# Interface edits in a minibinder against a MerR family transcriptional regulator

The target was a MerR family DNA-binding transcriptional regulator from unclassified Bacillota, possibly a single domain of it.

Target sequence: MRLHGPDEPVYTIGVAARLLGVNPQTLRQIEREGLLEPARTEANMRLYSQNDLMLLQRICFLVREEGVNLAGVKMILQIESKHGNTTIRYREVTQRVSRGARPDEGNGNS

Starting binder sequence: PPSLRRVIKILFKILGRMVSQGASVEALEKFKKLAEKLKSSVQSEKHKERIQSLIEQIEKAIKKKQ

Structure prediction before any mutation:
Amino acid sequence: MRLHGPDEPVYTIGVAARLLGVNPQTLRQIEREGLLEPARTEANMRLYSQNDLMLLQRICFLVREEGVNLAGVKMILQIESKHGNTTIRYREVTQRVSRGARPDEGNGNS
Amino acid sequence: PPSLRRVIKILFKILGRMVSQGASVEALEKFKKLAEKLKSSVQSEKHKERIQSLIEQIEKAIKKKQ
Repeated sequence: MRLHGPDEPVYTIGVAARLLGVNPQTLRQIEREGLLEPARTEANMRLYSQNDLMLLQRICFLVREEGVNLAGVKMILQIESKHGNTTIRYREVTQRVSRGARPDEGNGNS
Repeated sequence: PPSLRRVIKILFKILGRMVSQGASVEALEKFKKLAEKLKSSVQSEKHKERIQSLIEQIEKAIKKKQ
């Protein structure tokens, strides 16, 4: 029997995108902007945790429902993490985002 | 999920605290720049107007210290 903690990376990009109602390319763009860095398998496949999905849901809401570009989303998440009684999850993800900035994967089409 | 309205409300609370604690002109100017950048990142005219109101209150606070 397997127990998956909220930080355990288990969802592929296709599953995560389906659960969030977005195109997988949207999730790649969120990563490129440094908002969230998913874990990777040895085959370099992205895996998302439940906490990642919660953050992605917030990001997607701000973009789709509030009309905020990704630079503004980054500012909003930082404000919420520092001042707004946001959960420890926002602060932890914000630290992960700042540590996990990495080069663009290049011309990744699909 | 929390709306942008909640974030704007937080920004007004921050300004109130800065003013009551006697924040420097420099600190108020940095806060104004943050508010201006947020305003430019938002499409909703309703939210832009609310952020603009915040910016004007920051400017008033700066003027009072000068």

All structures and binding outcomes described here were predicted by computation, and none was measured in an assay.

Design 1. Val7Lys, Ile10Trp and Ser41Arg gave a predicted looser binder than the starting sequence, which remained the parent sequence. In the binder's first helix, Val7 had rested against target Ile76, Ile79 and Glu80, and Ile10 against target His83. In its second helix, Ser41 had formed a backbone-to-backbone hydrogen bond with target Asn69. The variant could not be placed reliably, perhaps because the larger side chains crowded these sites.

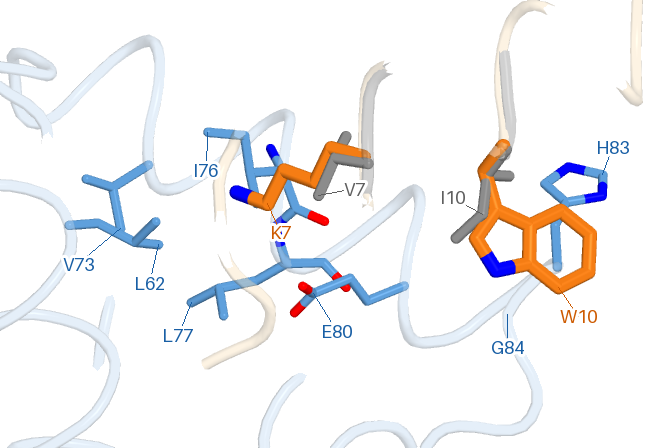
Ile10Trp and Val7Lys overlaid on the parent pose near target Ile76, Glu80 and His83, with old side chains gray, new ones orange and target residues blue. Throughout, dashed lines are the polar contacts of just the one model drawn; some don't hold up in repeat predictions, and the text doesn't count them.

Design 2. Pro2Asp, Ile14Gln and Leu38Val amounted to a predicted loss for binding and were discarded. Binder Pro2, in the N-terminal loop, had contacted target Arg58 and hydrogen-bonded to it through the backbone. Binder Ile14 (first helix) had met target His83, and binder Leu38 (second helix) target Ile76. No dependable complex emerged, although reduced hydrophobic surface was a plausible cause.

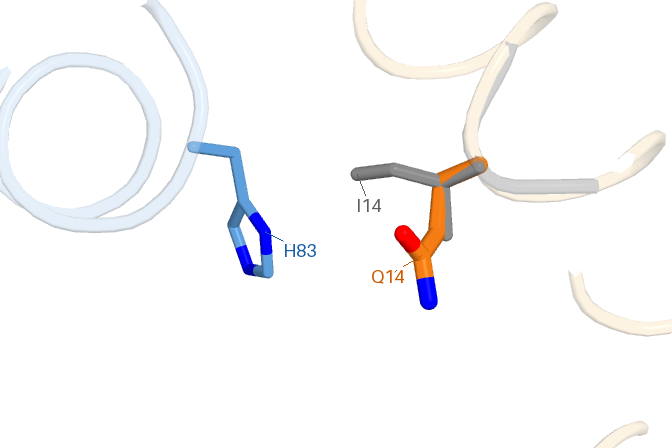
Ile14Gln overlaid on the parent pose beside target His83.

Design 3. With Pro2Val, Ser3Thr and Leu34Glu, modelled binding dropped, and the parent sequence was retained. Binder loop residue Ser3 had only grazed the target, whereas Leu34, in the second helix, had leaned on target Met75. A carboxylate would suit that nonpolar neighbour poorly, but the variant's placement was too uncertain to confirm this.

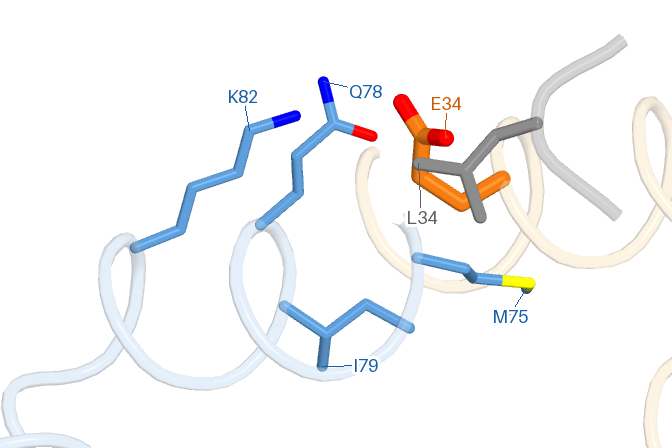
Leu34Glu with target Met75, Gln78, Ile79 and Lys82.

Design 4. Pro2Ile and Ile10Leu were predicted to improve binding, and both entered the parent sequence. The binder shifted: Ile2 lay against target Glu80 instead of Arg58, Leu10 preserved the contact with target His83, and binder Leu4 left target Ile76. The new aliphatic side chains may have allowed a better fit, though their contributions could not be separated.

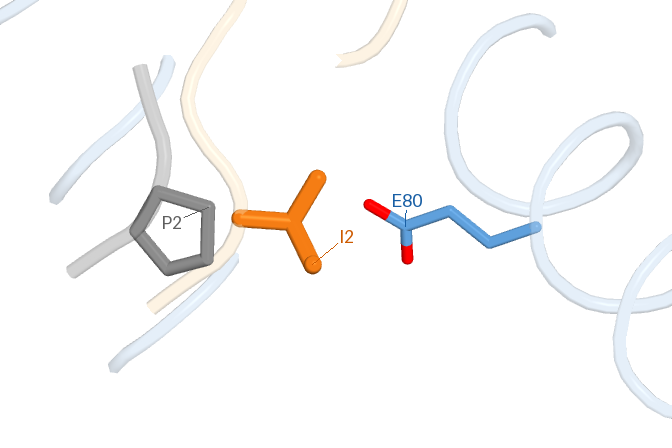
Pro2Ile beside target Glu80, with the previous binder overlaid on the new pose.

Design 5. Gln21Ile and His47Lys appeared to have little effect on computed binding and were not adopted. Binder position 21, in the first helix, made no persistent target contact with either side chain. Position 47, in the third helix, only brushed target Glu66 before and after, consistent with a peripheral role.

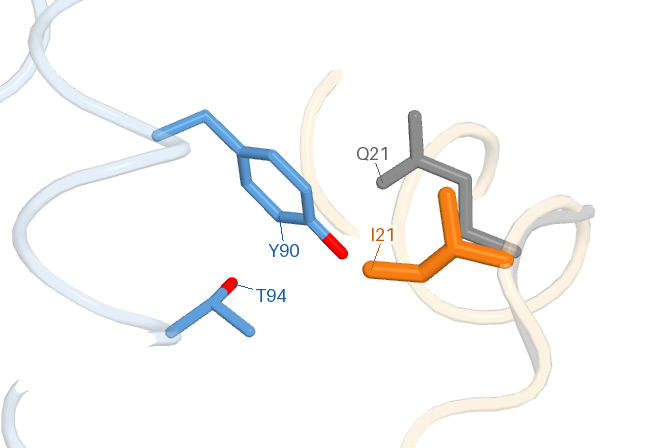
Gln21Ile with target Tyr90 and Thr94, the previous binder overlaid on the new pose.

Design 6. The Val7Thr, Arg17Glu and Gln43Glu variant greatly underperformed the parent sequence in predicted binding and was dropped. Binder Val7 had contacted target Ile76 and Ile79, while Arg17, further along the helix, had no stable partner. Binder loop residue Gln43 had paired its backbone with target Gly67. No reliable pose resulted; the added negative charge may have been unfavourable near target Glu66.

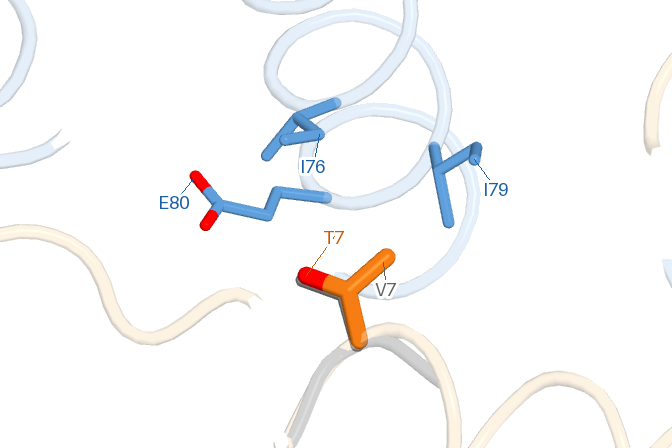
Val7Thr overlaid on the parent pose near target Ile76, Ile79 and Glu80.

Design 7. Ser3Thr and Ser41Lys made a much looser binder in the prediction, leaving the parent sequence unchanged. Binder Ser3 had scarcely reached target Glu66, but Ser41 had held target Asn69 through backbone pairing and a further hydrogen bond. As with arginine at position 41, no clear binding mode emerged, suggesting that long cationic side chains fitted poorly there.

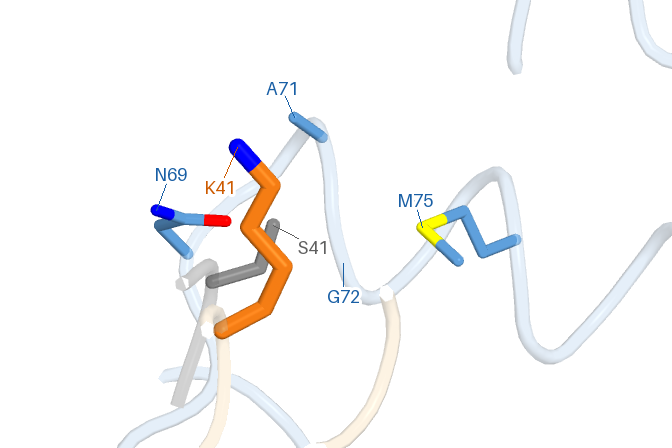
Ser41Lys with target Asn69, Ala71, Gly72 and Met75.

Design 8. Ile2Asn and Lys33Asp were essentially neutral for modelled binding and were not carried forward. As the pose shifted, binder position 2 exchanged its contact with target Glu80 for a glancing one with target Phe61. Binder position 33, in the second helix, still lacked a steady partner. Isoleucine at position 2 therefore seemed dispensable.

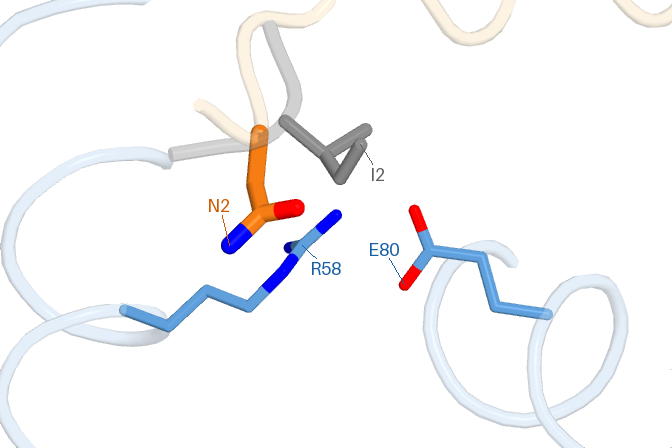
Ile2Asn with target Arg58 and Glu80.

Design 9. With Ile14Phe, Gln21Ser and Ser40Thr, computed binding fell, so the parent sequence stood. Binder Phe14 lost the contact that isoleucine had made with target His83, while position 21 stayed disengaged and position 40 still skimmed target Asn69. The pose shifted, bringing binder Leu38 against target Met75. The aromatic ring may have fitted poorly, but its effect was not isolated.

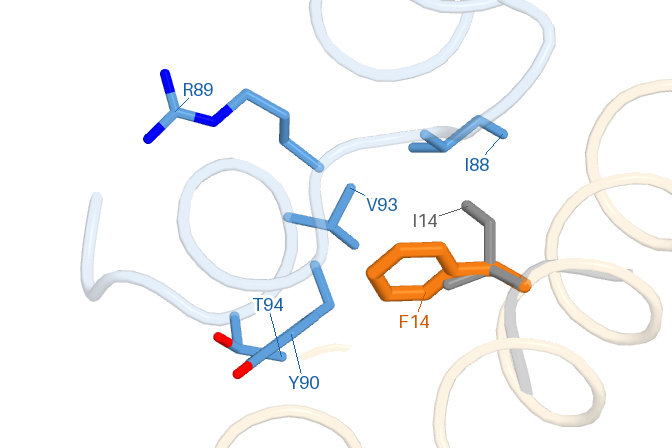
Ile14Phe with target Ile88, Tyr90 and Val93, the previous binder overlaid on the new pose.

Design 10. Ser41Thr and Gln43Lys were predicted to impair binding and were set aside. Both binder positions kept their backbone hydrogen bonds in a shifted pose. Thr41 added packing against target Asn69 and Gly72, whereas Lys43 lost glutamine's packing against target Gly67. Either that loss or the β-branching of threonine within a helix could have been responsible.

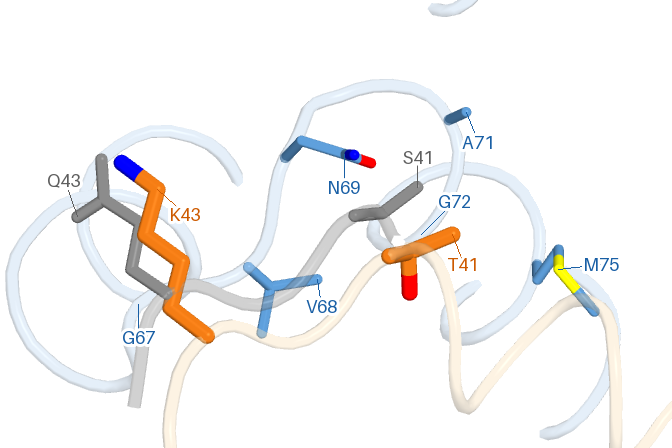
Ser41Thr and Gln43Lys with target Gly67, Asn69 and Gly72.

Design 11. Val7Thr, Ile14Glu and Phe31Leu appeared to improve modelled binding, and all joined the parent sequence. Binder Thr7 retained contact with target Ile76 and Ile79 and added a hydrogen bond to target Glu80, as its valine-like shape and hydroxyl group would allow. Glu80 also gained a salt bridge with binder Arg6 and packing from binder Leu10. Binder Glu14 still met target His83, and position 31 stayed off the interface. Val7Thr alone was thus unlikely to explain the loss in design 6.

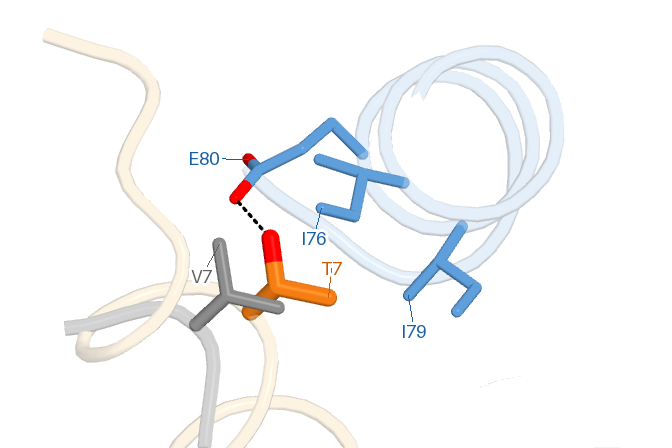
Val7Thr with target Ile76, Ile79 and Glu80.

Design 12. The Ser3Tyr and Val42Ser variant fell far short of the parent sequence in predicted binding and was discarded. Binder Tyr3 settled against target Phe61 and binder Leu4 regained target Ile76, while loop position 42 remained marginal. However, binder Arg6 and Leu10 lost their packing against target Glu80, as did binder Glu14 against target His83. The bulky ring may have disturbed the seating of the first helix.

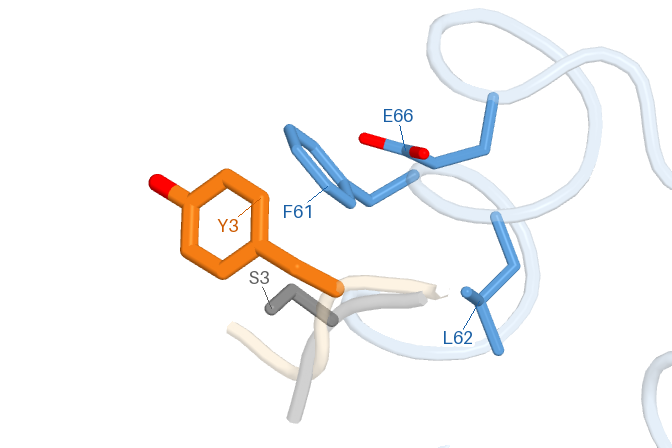
Ser3Tyr with target Phe61, Leu62 and Glu66.

Design 13. Leu38Lys and Ser41His produced a far looser binder by computation, and neither was kept. Binder Leu38 had covered target Ile76, and Ser41 had paired with the backbone of target Asn69. The variant had no trustworthy pose. A charge on the hydrophobic patch and a ring beside the target loop were both plausible liabilities.

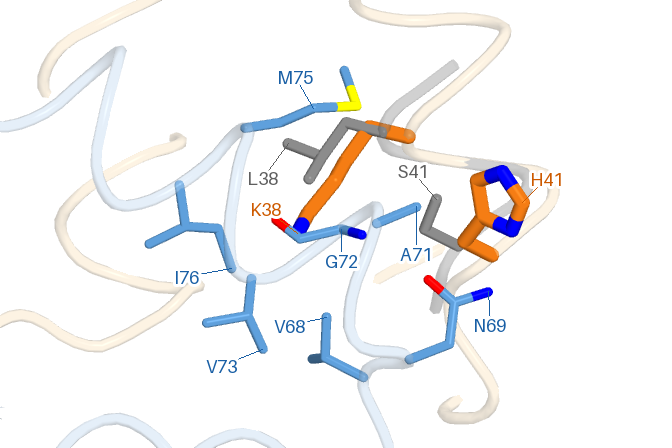
Ser41His and Leu38Lys overlaid on the parent pose near target Asn69, Gly72, Met75 and Ile76.

Design 14. Ser3Asn and Leu11Ile represented a large predicted loss for binding and were not adopted. Binder position 3 still touched the target only lightly. In the first helix, Ile11 kept leucine's contact with target Ile79 and added target Ile88, while binder Gln43 lost its packing against target Gly67. These modest changes did not explain the size of the loss.

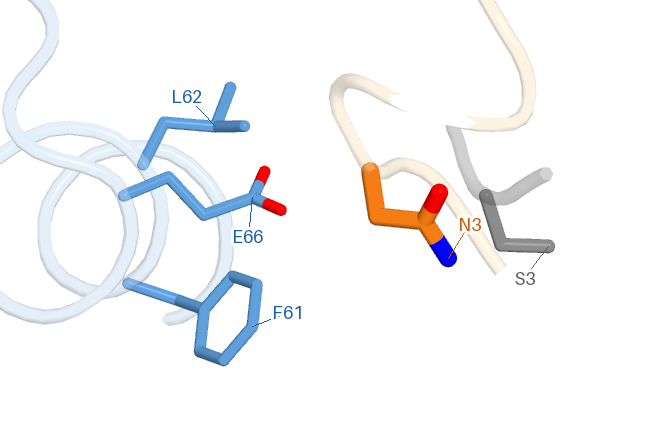
Ser3Asn with target Phe61, Leu62 and Glu66.

Design 15. With Leu10Tyr, Leu38Arg and Gln43Ser, modelled binding dropped sharply, and the parent sequence was retained. The replaced binder residues had contacted target Glu80 and Gly84, Ile76, and Gly67, respectively. The variant could not be positioned with confidence, echoing earlier designs that placed an aromatic residue at position 10 or a charge at position 38.

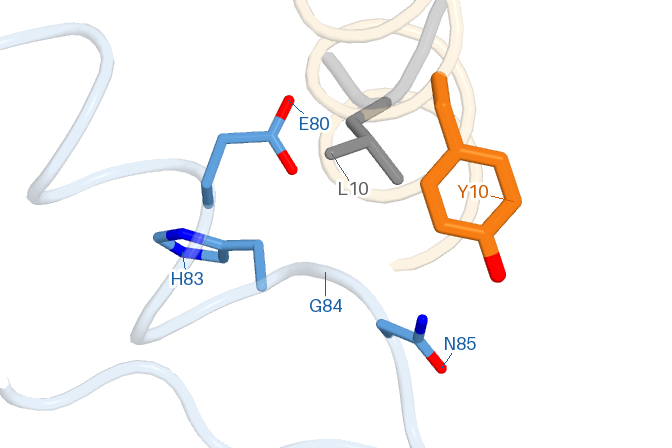
Leu10Tyr overlaid on the parent pose near target Glu80, His83 and Gly84.

Design 16. Thr7Trp, Glu14Thr and Leu34Trp were predicted to impair binding severely and were dropped. Binder Trp7 kept threonine's partners and reached target Ile88, but the pose shifted. Binder position 14 moved from target His83 to Tyr90, position 34 lost target Ile79, and Arg6 and Leu10 both released target Glu80. The tryptophans may have displaced the binder, with new outlying contacts failing to compensate.

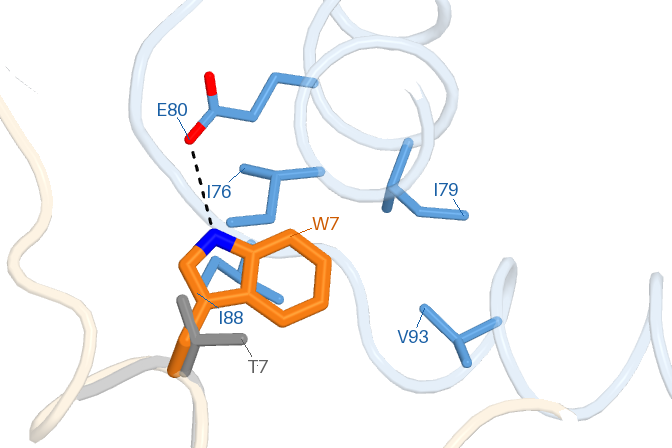
Thr7Trp with target Ile76, Ile79, Glu80 and Ile88, the previous binder overlaid on the new pose.

Design 17. Ser3Thr and Ser41Asn appeared to improve computed binding, and both were kept. Binder Asn41 preserved the backbone pairing with target Asn69, added another hydrogen bond to it, and nestled against target Asn69, Ala71 and Gly72. Binder Leu38 moved from target Ile76 to Met75, and binder Leu4 took up Ile76. Because Thr3 made only faint contacts, the compact amide seemed the likelier contributor, although it was not tested alone.

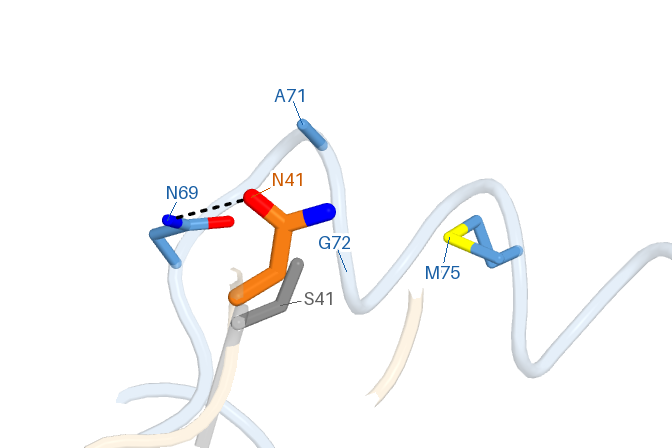
Ser41Asn with target Asn69, Ala71, Gly72 and Met75.

Design 17 was the best overall, with a confidently modelled interface and predicted binding far better than at the start. It carried Pro2Ile, Ser3Thr, Val7Thr, Ile10Leu, Ile14Glu, Phe31Leu and Ser41Asn.

Final binder sequence: PITLRRTIKLLFKELGRMVSQGASVEALEKLKKLAEKLKSNVQSEKHKERIQSLIEQIEKAIKKKQ

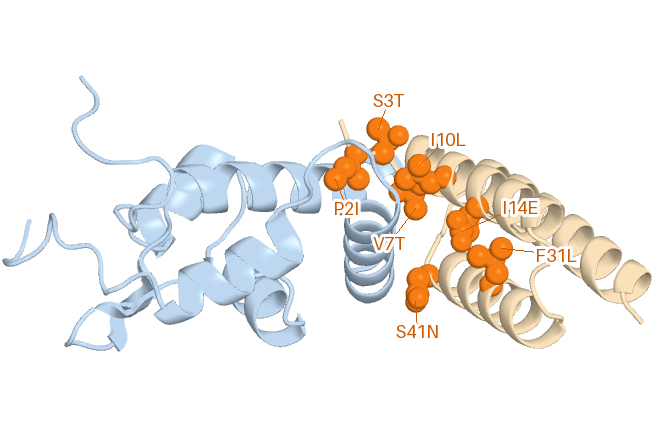
The final complex, with the target pale blue, the binder pale orange and side chains that differ from the start as orange spheres.

The predictions favoured covering the target's hydrophobic helical patch of Met75, Ile76 and Ile79 with moderately sized side chains: leucines at binder positions 4, 11, 34 and 38, and threonine at position 7. Beside this patch, they favoured engaging target Glu80 through the Thr7 hydroxyl, the Arg6 charge and Leu10 packing, with binder Leu10 and Glu14 against target His83. At the target loop, the preferred arrangement paired the backbones of binder Asn41 and Gln43 with target Asn69 and Gly67, with a compact polar side chain at position 41.

The predictions disfavoured designs with aromatic residues at binder positions 3, 7, 10, 14 or 34, charges at positions 7, 34, 38 or 43, or large side chains at position 41. Even the conservative pair Ser3Asn and Leu11Ile fared poorly. Because every design combined edits, these preferences remained inferences for any single position.